The target is a Siphovirus-type tail component C-terminal domain-containing protein from Coriobacteriia.

Target sequence: MSGFFYAGRDFSPHVQAELVEPAAHALEPRAFSVSGRPGAMLLGSELPPREVRLLLHLDAGSQMTGLELSRLRALLRAWLCAPGGGDLSVPGEGSLTWRDVVVTGVSDWDSLFEGGSCAVDFTCYDPVAYGAGRSCTGTEVEVLGTWPTLPVVRLTAAAGSSVKVADEDGRYVLVERDLFAGDEVVMDFSAESVTVDGEGASADVAVESAFFSLSPGAHVLTFSGCSAHEVAWTERWL

Starting minibinder: HDRRRRDRDDADAASDRRVANSPNGDRALMRRLMRAYRRLAEGPGGEEARRLRRRILRLFDLLEEAEARRLRRAHQ

Backbone model:
Amino acid sequence: MSGFFYAGRDFSPHVQAELVEPAAHALEPRAFSVSGRPGAMLLGSELPPREVRLLLHLDAGSQMTGLELSRLRALLRAWLCAPGGGDLSVPGEGSLTWRDVVVTGVSDWDSLFEGGSCAVDFTCYDPVAYGAGRSCTGTEVEVLGTWPTLPVVRLTAAAGSSVKVADEDGRYVLVERDLFAGDEVVMDFSAESVTVDGEGASADVAVESAFFSLSPGAHVLTFSGCSAHEVAWTERWL
Amino acid sequence: HDRRRRDRDDADAASDRRVANSPNGDRALMRRLMRAYRRLAEGPGGEEARRLRRRILRLFDLLEEAEARRLRRAHQ
């Protein structure tokens, strides 16, 4: 059972957390009305930030002195304050992690330190969770999830002047530079960056390259200029 | 003198400081803190209970030092 992690801190050793069951996503439509006509014209809709509520309880509170409770209170308050956001993992959601998460509400905070519980409201500004990490070394890639993912492609270069990965639709990332056999090329599709043997090489990415996403489903990738490859990705779950 | 350095308190303190300086040190310190409280709940003898209480205080010190470093980096 994964515990409660937020913003690089593991709360689980001291804090039991219970997820309050979230509602299904409600889209925010964009629409306009014409006076004198029923209804409206739908222009589109968007996923809003996801709300997550945790009920917290201290696991060993009865063994703590008043001073120790005061010290833990100050630490927990500081750990929950991540103005730039952080990663959230909650109990009962397997390996799912939300990113860009900020605490937007706290209720009954004092009760947490008096043998009771408090509620913490998280707002996930990336509403699509990150699930299991996957990898493969073949050319047929099956992506699970409910949202497109951005892979990391690792290539062992052959001696030559380029390496390339392409999808079944003809989108590709092409790196043009002199390469020695065994050079480690890393293409981070999310960061849109490339390194060769750990050194920055994004300037060597050909202008027409696109760091394409992998939608859920089957893909066929082709690799050129390399003797070996690995595609790694994280499932995305709405 | 050398035998005094092998005091269980000194060993605990050295071990905890090494952990505090490692990757994921905060996580490991929190786990040690929880284990100490779980041991106290088992009702150990008076000397062991006092040793655990001293370790708990040092673990809080280390956690607070780590938090202070985090806040300084966040304000750069």

Every structure and change in binding here is a computed prediction, unconfirmed by measurement.

Q: Does histidine in place of the binder's Arg31 raise predicted binding?

A: It does, and this variant becomes the reference, the design to build on and compare against. On helix 2, both side chains rest against the target's Pro13. A compact ring may suit that proline better, but the contacts alone don't explain the gain.

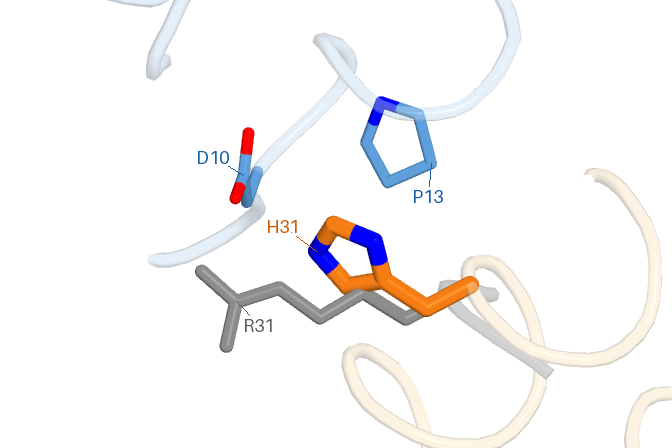
Histidine (orange, new) in place of Arg31 (gray, old), with the target's Asp10 and Pro13 (blue). In every panel, a dashed line is a polar contact in that particular model; the text follows the consensus of the predictions, so the two can differ.

Q: Are asparagine in place of Arg27 and threonine in place of Leu40 predicted to strengthen or weaken binding?

A: They are predicted to weaken it greatly, and no reliable pose emerges. In the reference, Arg27 forms a salt bridge with the target's Asp10, while Leu40, farther along helix 2, only grazes its Gln63. This round cannot separate the two effects.

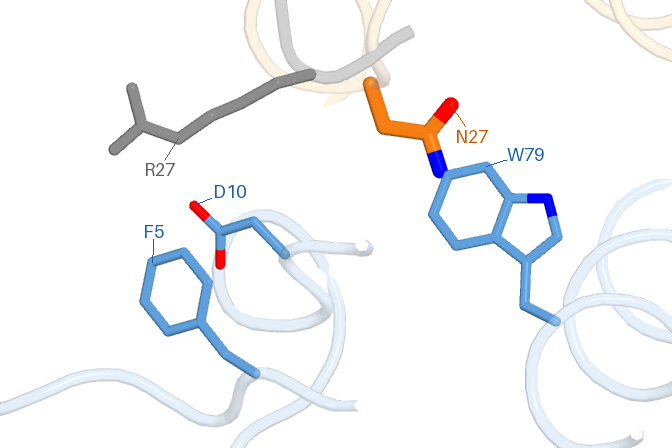
Asparagine in place of Arg27, overlaid on the earlier pose, with target residues Phe5, Asp10 and Trp79.

Q: Should we expect phenylalanine in place of Tyr37 to leave binding intact, or change it?

A: Expect a change for the worse. From helix 2, tyrosine lies against the target's His14, Ala60, Gln63, Met64 and Glu68, hydrogen-bonding to the last. Phenylalanine loses that bond and the contacts with His14 and Ala60, suggesting that the hydroxyl helps seat the whole ring.

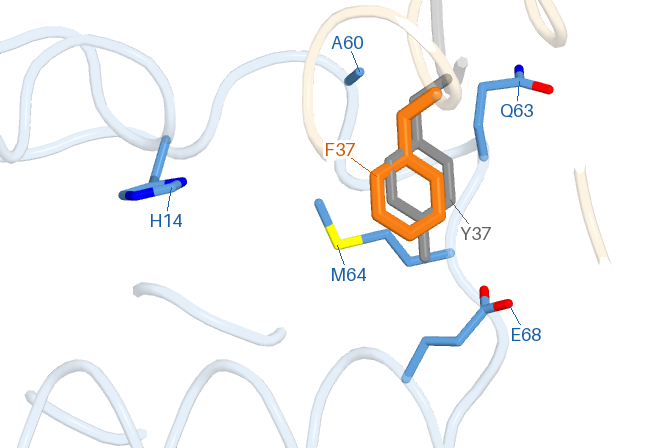
Phenylalanine in place of Tyr37, with target residues His14, Ala60, Gln63, Met64 and Glu68.

Q: Is asparagine in place of Asp61 predicted to improve on the reference?

A: No, it is a step backward. On helix 3, aspartate's salt bridge to the target's Arg71 becomes a hydrogen bond. The side chains are nearly the same shape, so the negative charge is probably what matters.

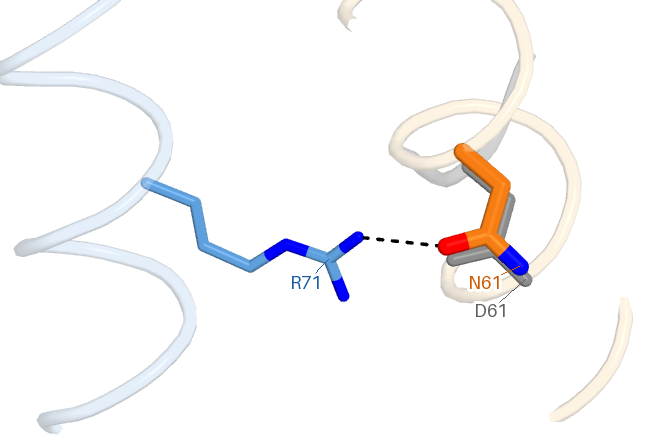
Asparagine in place of Asp61, with the target's Arg71.

Q: Judge arginine in place of Met30 with proline in place of Leu40: does predicted binding drop?

A: Yes, steeply, leaving no dependable pose. Met30 nestles against the target's Pro13, His14 and Trp79. Arginine may be too long or too charged there, and proline may disrupt helix 2; either could be responsible.

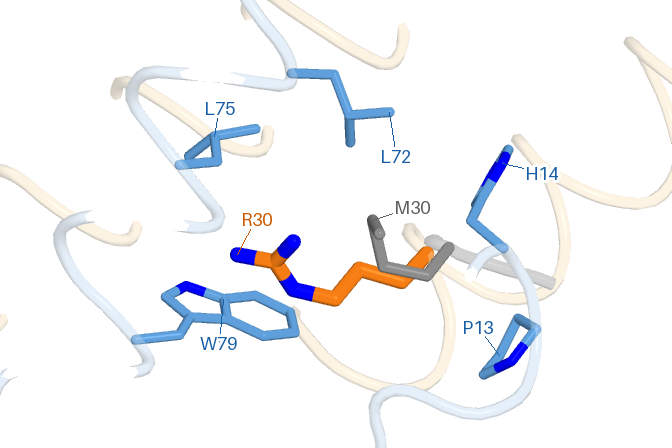
Arginine in place of Met30, overlaid on the earlier pose, with target residues Pro13, His14, Leu72, Leu75 and Trp79.

Q: Does phenylalanine in place of Leu63 raise predicted binding?

A: It doesn't; it lowers it sharply, and the binder cannot be placed with confidence. Leu63, on helix 3, meets the target's Leu75. Phenylalanine is also hydrophobic, so the trouble is probably its larger, rigid shape.

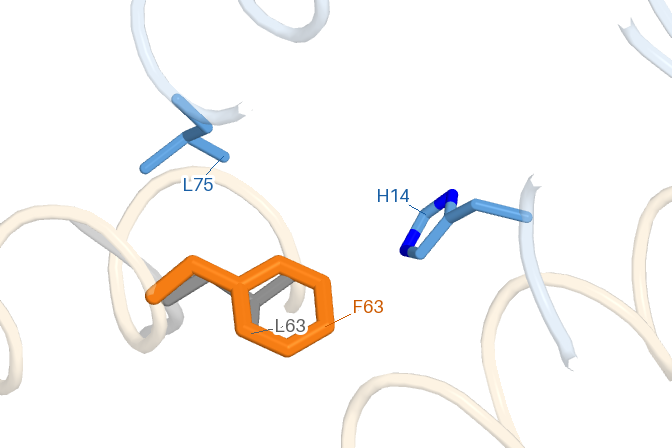
Phenylalanine in place of Leu63, with the target's His14 and Leu75.

Q: Are leucine in place of Met30 and threonine in place of Ala41 predicted to strengthen or weaken binding?

A: They are predicted to weaken it severely, with no trustworthy pose to inspect. Branched leucine may fit poorly where flexible methionine meets the target's His14 and Trp79. Threonine may crowd the target's Gln63, which Ala41 touches from helix 2. Neither can be blamed alone.

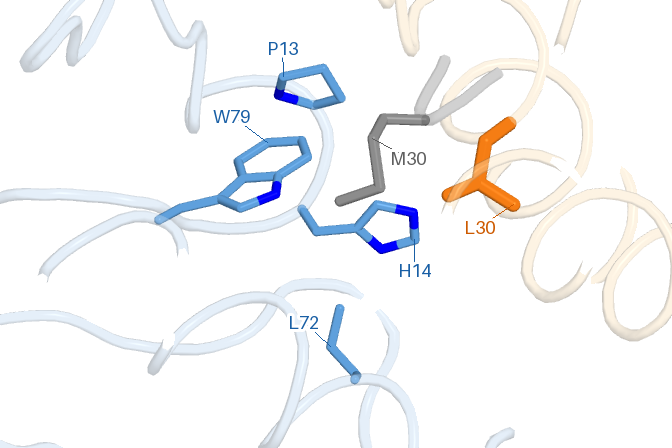
Leucine in place of Met30, overlaid on the earlier pose, with target residues Pro13, His14, Leu72 and Trp79.

Q: Should we expect asparagine in place of Leu40 and phenylalanine in place of Arg53 to leave binding intact?

A: Expect a large change for the worse, and an uncertain pose. From helix 3, Arg53 forms a salt bridge with the target's Glu68 and a hydrogen bond to its Gln63 backbone. Phenylalanine's ring can make neither, though a polar residue at position 40 might also unsettle the binder's fold.

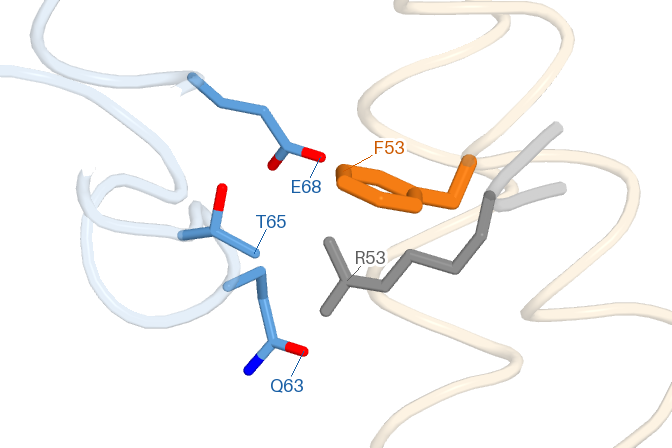
Phenylalanine in place of Arg53, overlaid on the earlier pose, with target residues Gln63, Thr65 and Glu68.

Q: Is tyrosine in place of Met30, with phenylalanine in place of Leu63, a predicted improvement?

A: No, it is a long step backward. Tyr30 keeps the target's Pro13 and His14 but loses Trp79 and the backbone hydrogen bond to His14. Phe63 touches that tryptophan as well as Leu75. Meanwhile, the binder's Leu33 and Tyr37 lose His14, and its Met34 loses the target's Ala60, as though the added bulk displaces helix 2.

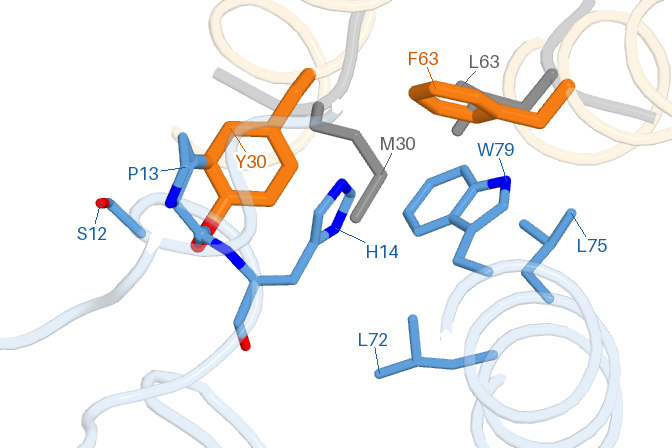
Tyrosine in place of Met30 and phenylalanine in place of Leu63, with target residues Ser12, Pro13, His14, Leu72, Leu75 and Trp79.

Q: Judge leucine in place of Tyr37: does predicted binding drop?

A: Yes, heavily, and no convincing pose remains. Leucine lacks both the hydroxyl that bonds to the target's Glu68 and the ring that lies along its Gln63 and Met64. Since phenylalanine costs less, the ring itself seems to contribute.

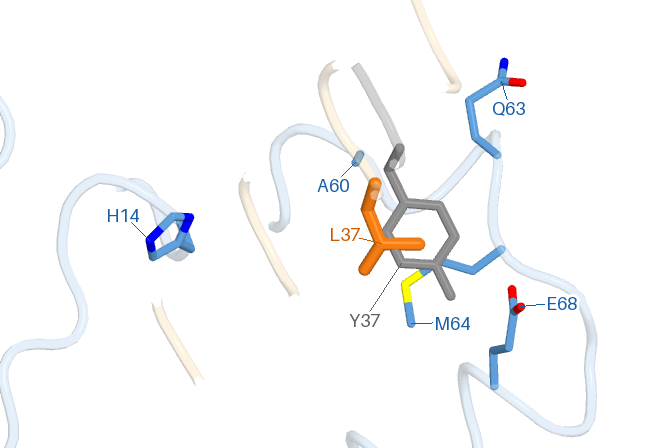
Leucine in place of Tyr37, with target residues His14, Ala60, Gln63, Met64 and Glu68.

Q: Do asparagine in place of Met30 and phenylalanine in place of Met34 raise predicted binding?

A: They do, and both join His31 in the reference. Asn30 keeps the target's Pro13, His14 and Trp79, and hydrogen-bonds to His14 where methionine had a backbone bond. Phe34, also on helix 2, keeps Pro13 but gives up the target's His14, Asp59 and Ala60. The binder's His31 gains a hydrogen bond to the target's Asp10, while Leu33 and Tyr37 lose touch with His14. Better polar pairing along this target loop may outweigh the lost packing, but neither mutation earns the credit alone.

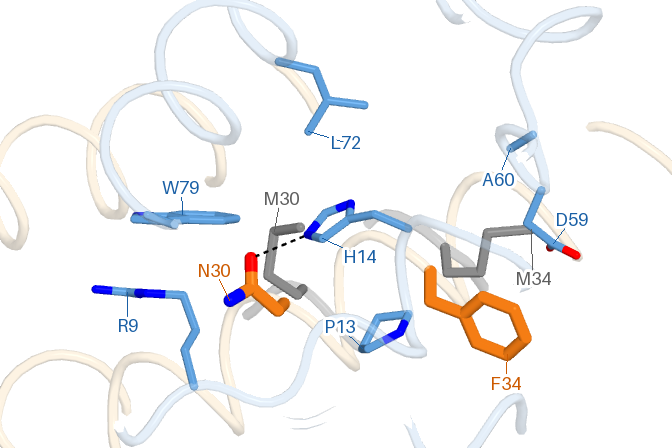
Asparagine in place of Met30 and phenylalanine in place of Met34, with target residues Arg9, Pro13, His14, Asp59, Ala60, Leu72 and Trp79.

Q: Is threonine in place of Asn30 predicted to strengthen or weaken binding?

A: It is predicted to weaken it. Threonine still touches the target's Pro13 and His14, but loses Trp79 and the hydrogen bond to His14. Polarity alone seems insufficient without the amide's reach and geometry.

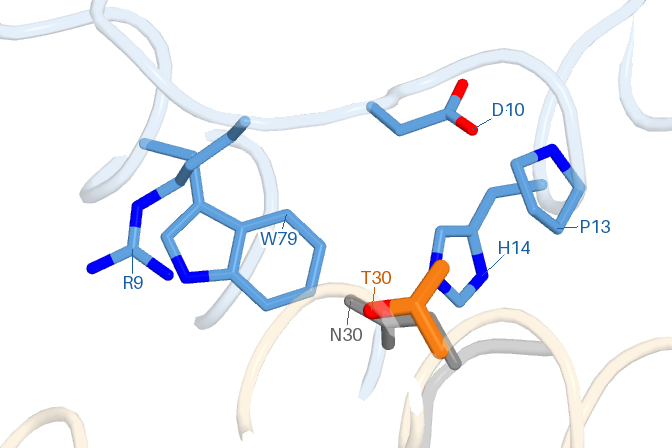
Threonine in place of Asn30, with target residues Arg9, Asp10, Pro13, His14 and Trp79.

Q: Should we expect methionine in place of Ile56 to leave binding intact, or change it?

A: Expect it to worsen. Both residues lean on the target's Glu68 from helix 3, but helix 2 contacts change. The binder's Asn30 and Tyr37 gain hydrogen bonds to the target's backbone at Asp10 and Pro13, and Leu33 regains His14. However, Arg27 loses the target's Phe5 and Asp10, salt bridge included. The binder may sit differently, though no single contact clearly explains the loss.

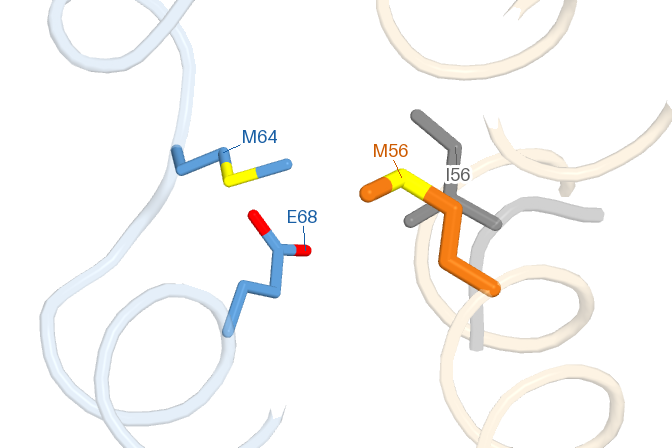
Methionine in place of Ile56, with the target's Met64 and Glu68.

Q: Is proline in place of Asp26, with asparagine in place of Arg27, predicted to improve on the reference?

A: No, it is roughly equal, so the reference stays. Salt bridges to the target's Arg9 and Asp10 disappear, but Pro26 rests against Arg9, and Asn27 hydrogen-bonds to the target's backbone at Gly8 and Asp10. The binder's Arg3 also reaches the target's Ser190, Ala191 and Glu192, while Asn30 and Tyr37 lose some packing. Gains and losses may cancel.

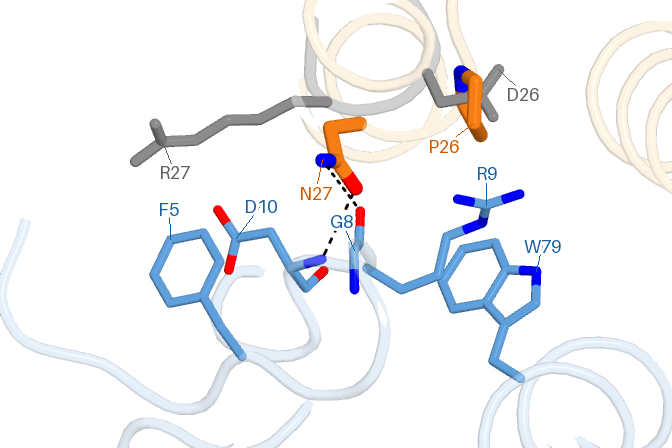
Proline in place of Asp26 and asparagine in place of Arg27, with target residues Phe5, Gly8, Arg9, Asp10 and Trp79.

Q: Judge asparagine in place of Arg27 with tyrosine in place of Leu33: does predicted binding drop?

A: No, it holds steady, and neither mutation is kept. Asn27 trades the salt bridge for a hydrogen bond to the target's Asp10 backbone, and Tyr33 presses on its His14, which leucine only brushes. The binder's Leu63 and Glu67 gain packing, while Asn30 loses the target's Trp79 and His31 loses Asp10 and Pro13. Tolerating Asn27 again casts suspicion on Thr40 in the second round, although the reference has since changed.

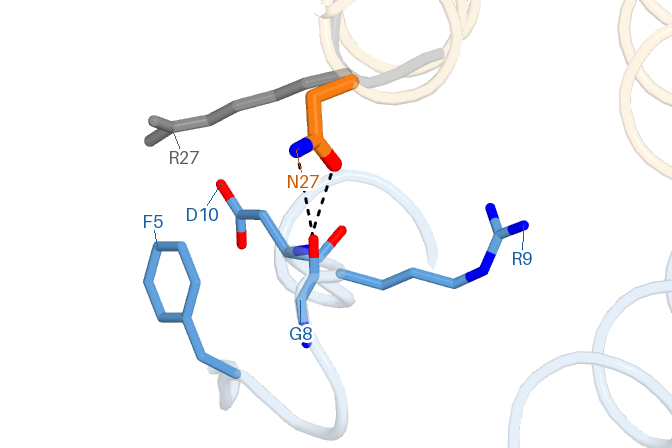
Asparagine in place of Arg27, with target residues Phe5, Gly8, Arg9 and Asp10.

Q: Does glutamine in place of Arg39 raise predicted binding?

A: It doesn't; the prediction is flat, and arginine stays. Neither residue at this helix 2 position makes lasting contact with the target, which probably explains the indifference.

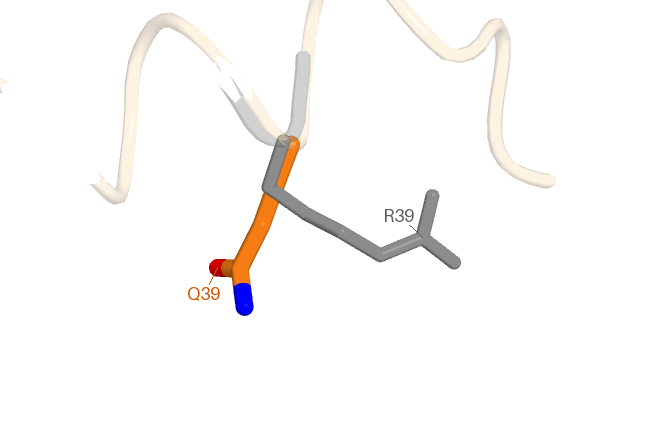
Glutamine in place of Arg39, with no target residue close enough to draw.

Q: Is lysine in place of Arg27 predicted to strengthen or weaken binding?

A: Neither; predicted binding stays about the same, and the reference stands. Lysine loses the target's Phe5 and merely skims its Asp10, which also loses its hydrogen bond with the binder's His31. These contacts appear dispensable.

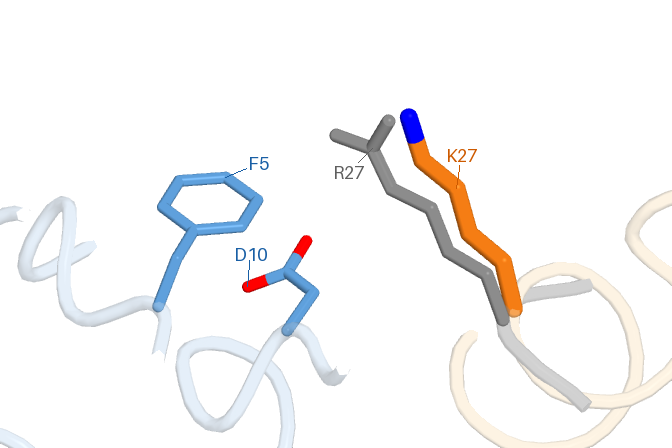
Lysine in place of Arg27, with the target's Phe5 and Asp10.

The best predicted design carries asparagine in place of Met30, histidine in place of Arg31 and phenylalanine in place of Met34. It ranks above the start, with a confidently modelled interface.

Final sequence: HDRRRRDRDDADAASDRRVANSPNGDRALNHRLFRAYRRLAEGPGGEEARRLRRRILRLFDLLEEAEARRLRRAHQ

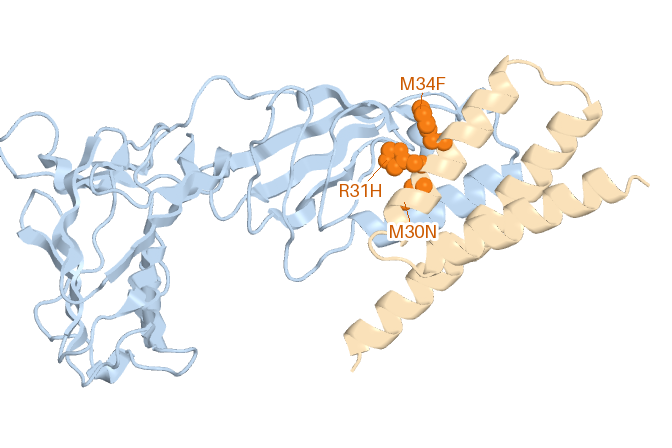
The final complex, with the target pale blue, the binder pale orange and the side chains that differ from the start as orange spheres.

So what does this target want? On binder helix 2, the predictions favor His31, and Asn30 together with Phe34, against the target loop bearing Pro13 and His14. They also favor Tyr37, with both its ring and its hydroxyl. On helix 3, they favor Ile56, Leu63 and a negative charge at position 61 facing the target's Arg71. The binder's Arg53, Phe60, Glu64 and Glu67 supply further modelled salt bridges and packing, though none is tested alone. Positions 27 and 39 look forgiving.

The predictions discourage an aromatic ring at binder position 63, methionine at 56 and threonine at 30. Arginine, leucine or tyrosine at 30 and replacements of Leu40 also deserve caution: every such variant fares far worse, although each carries a second mutation.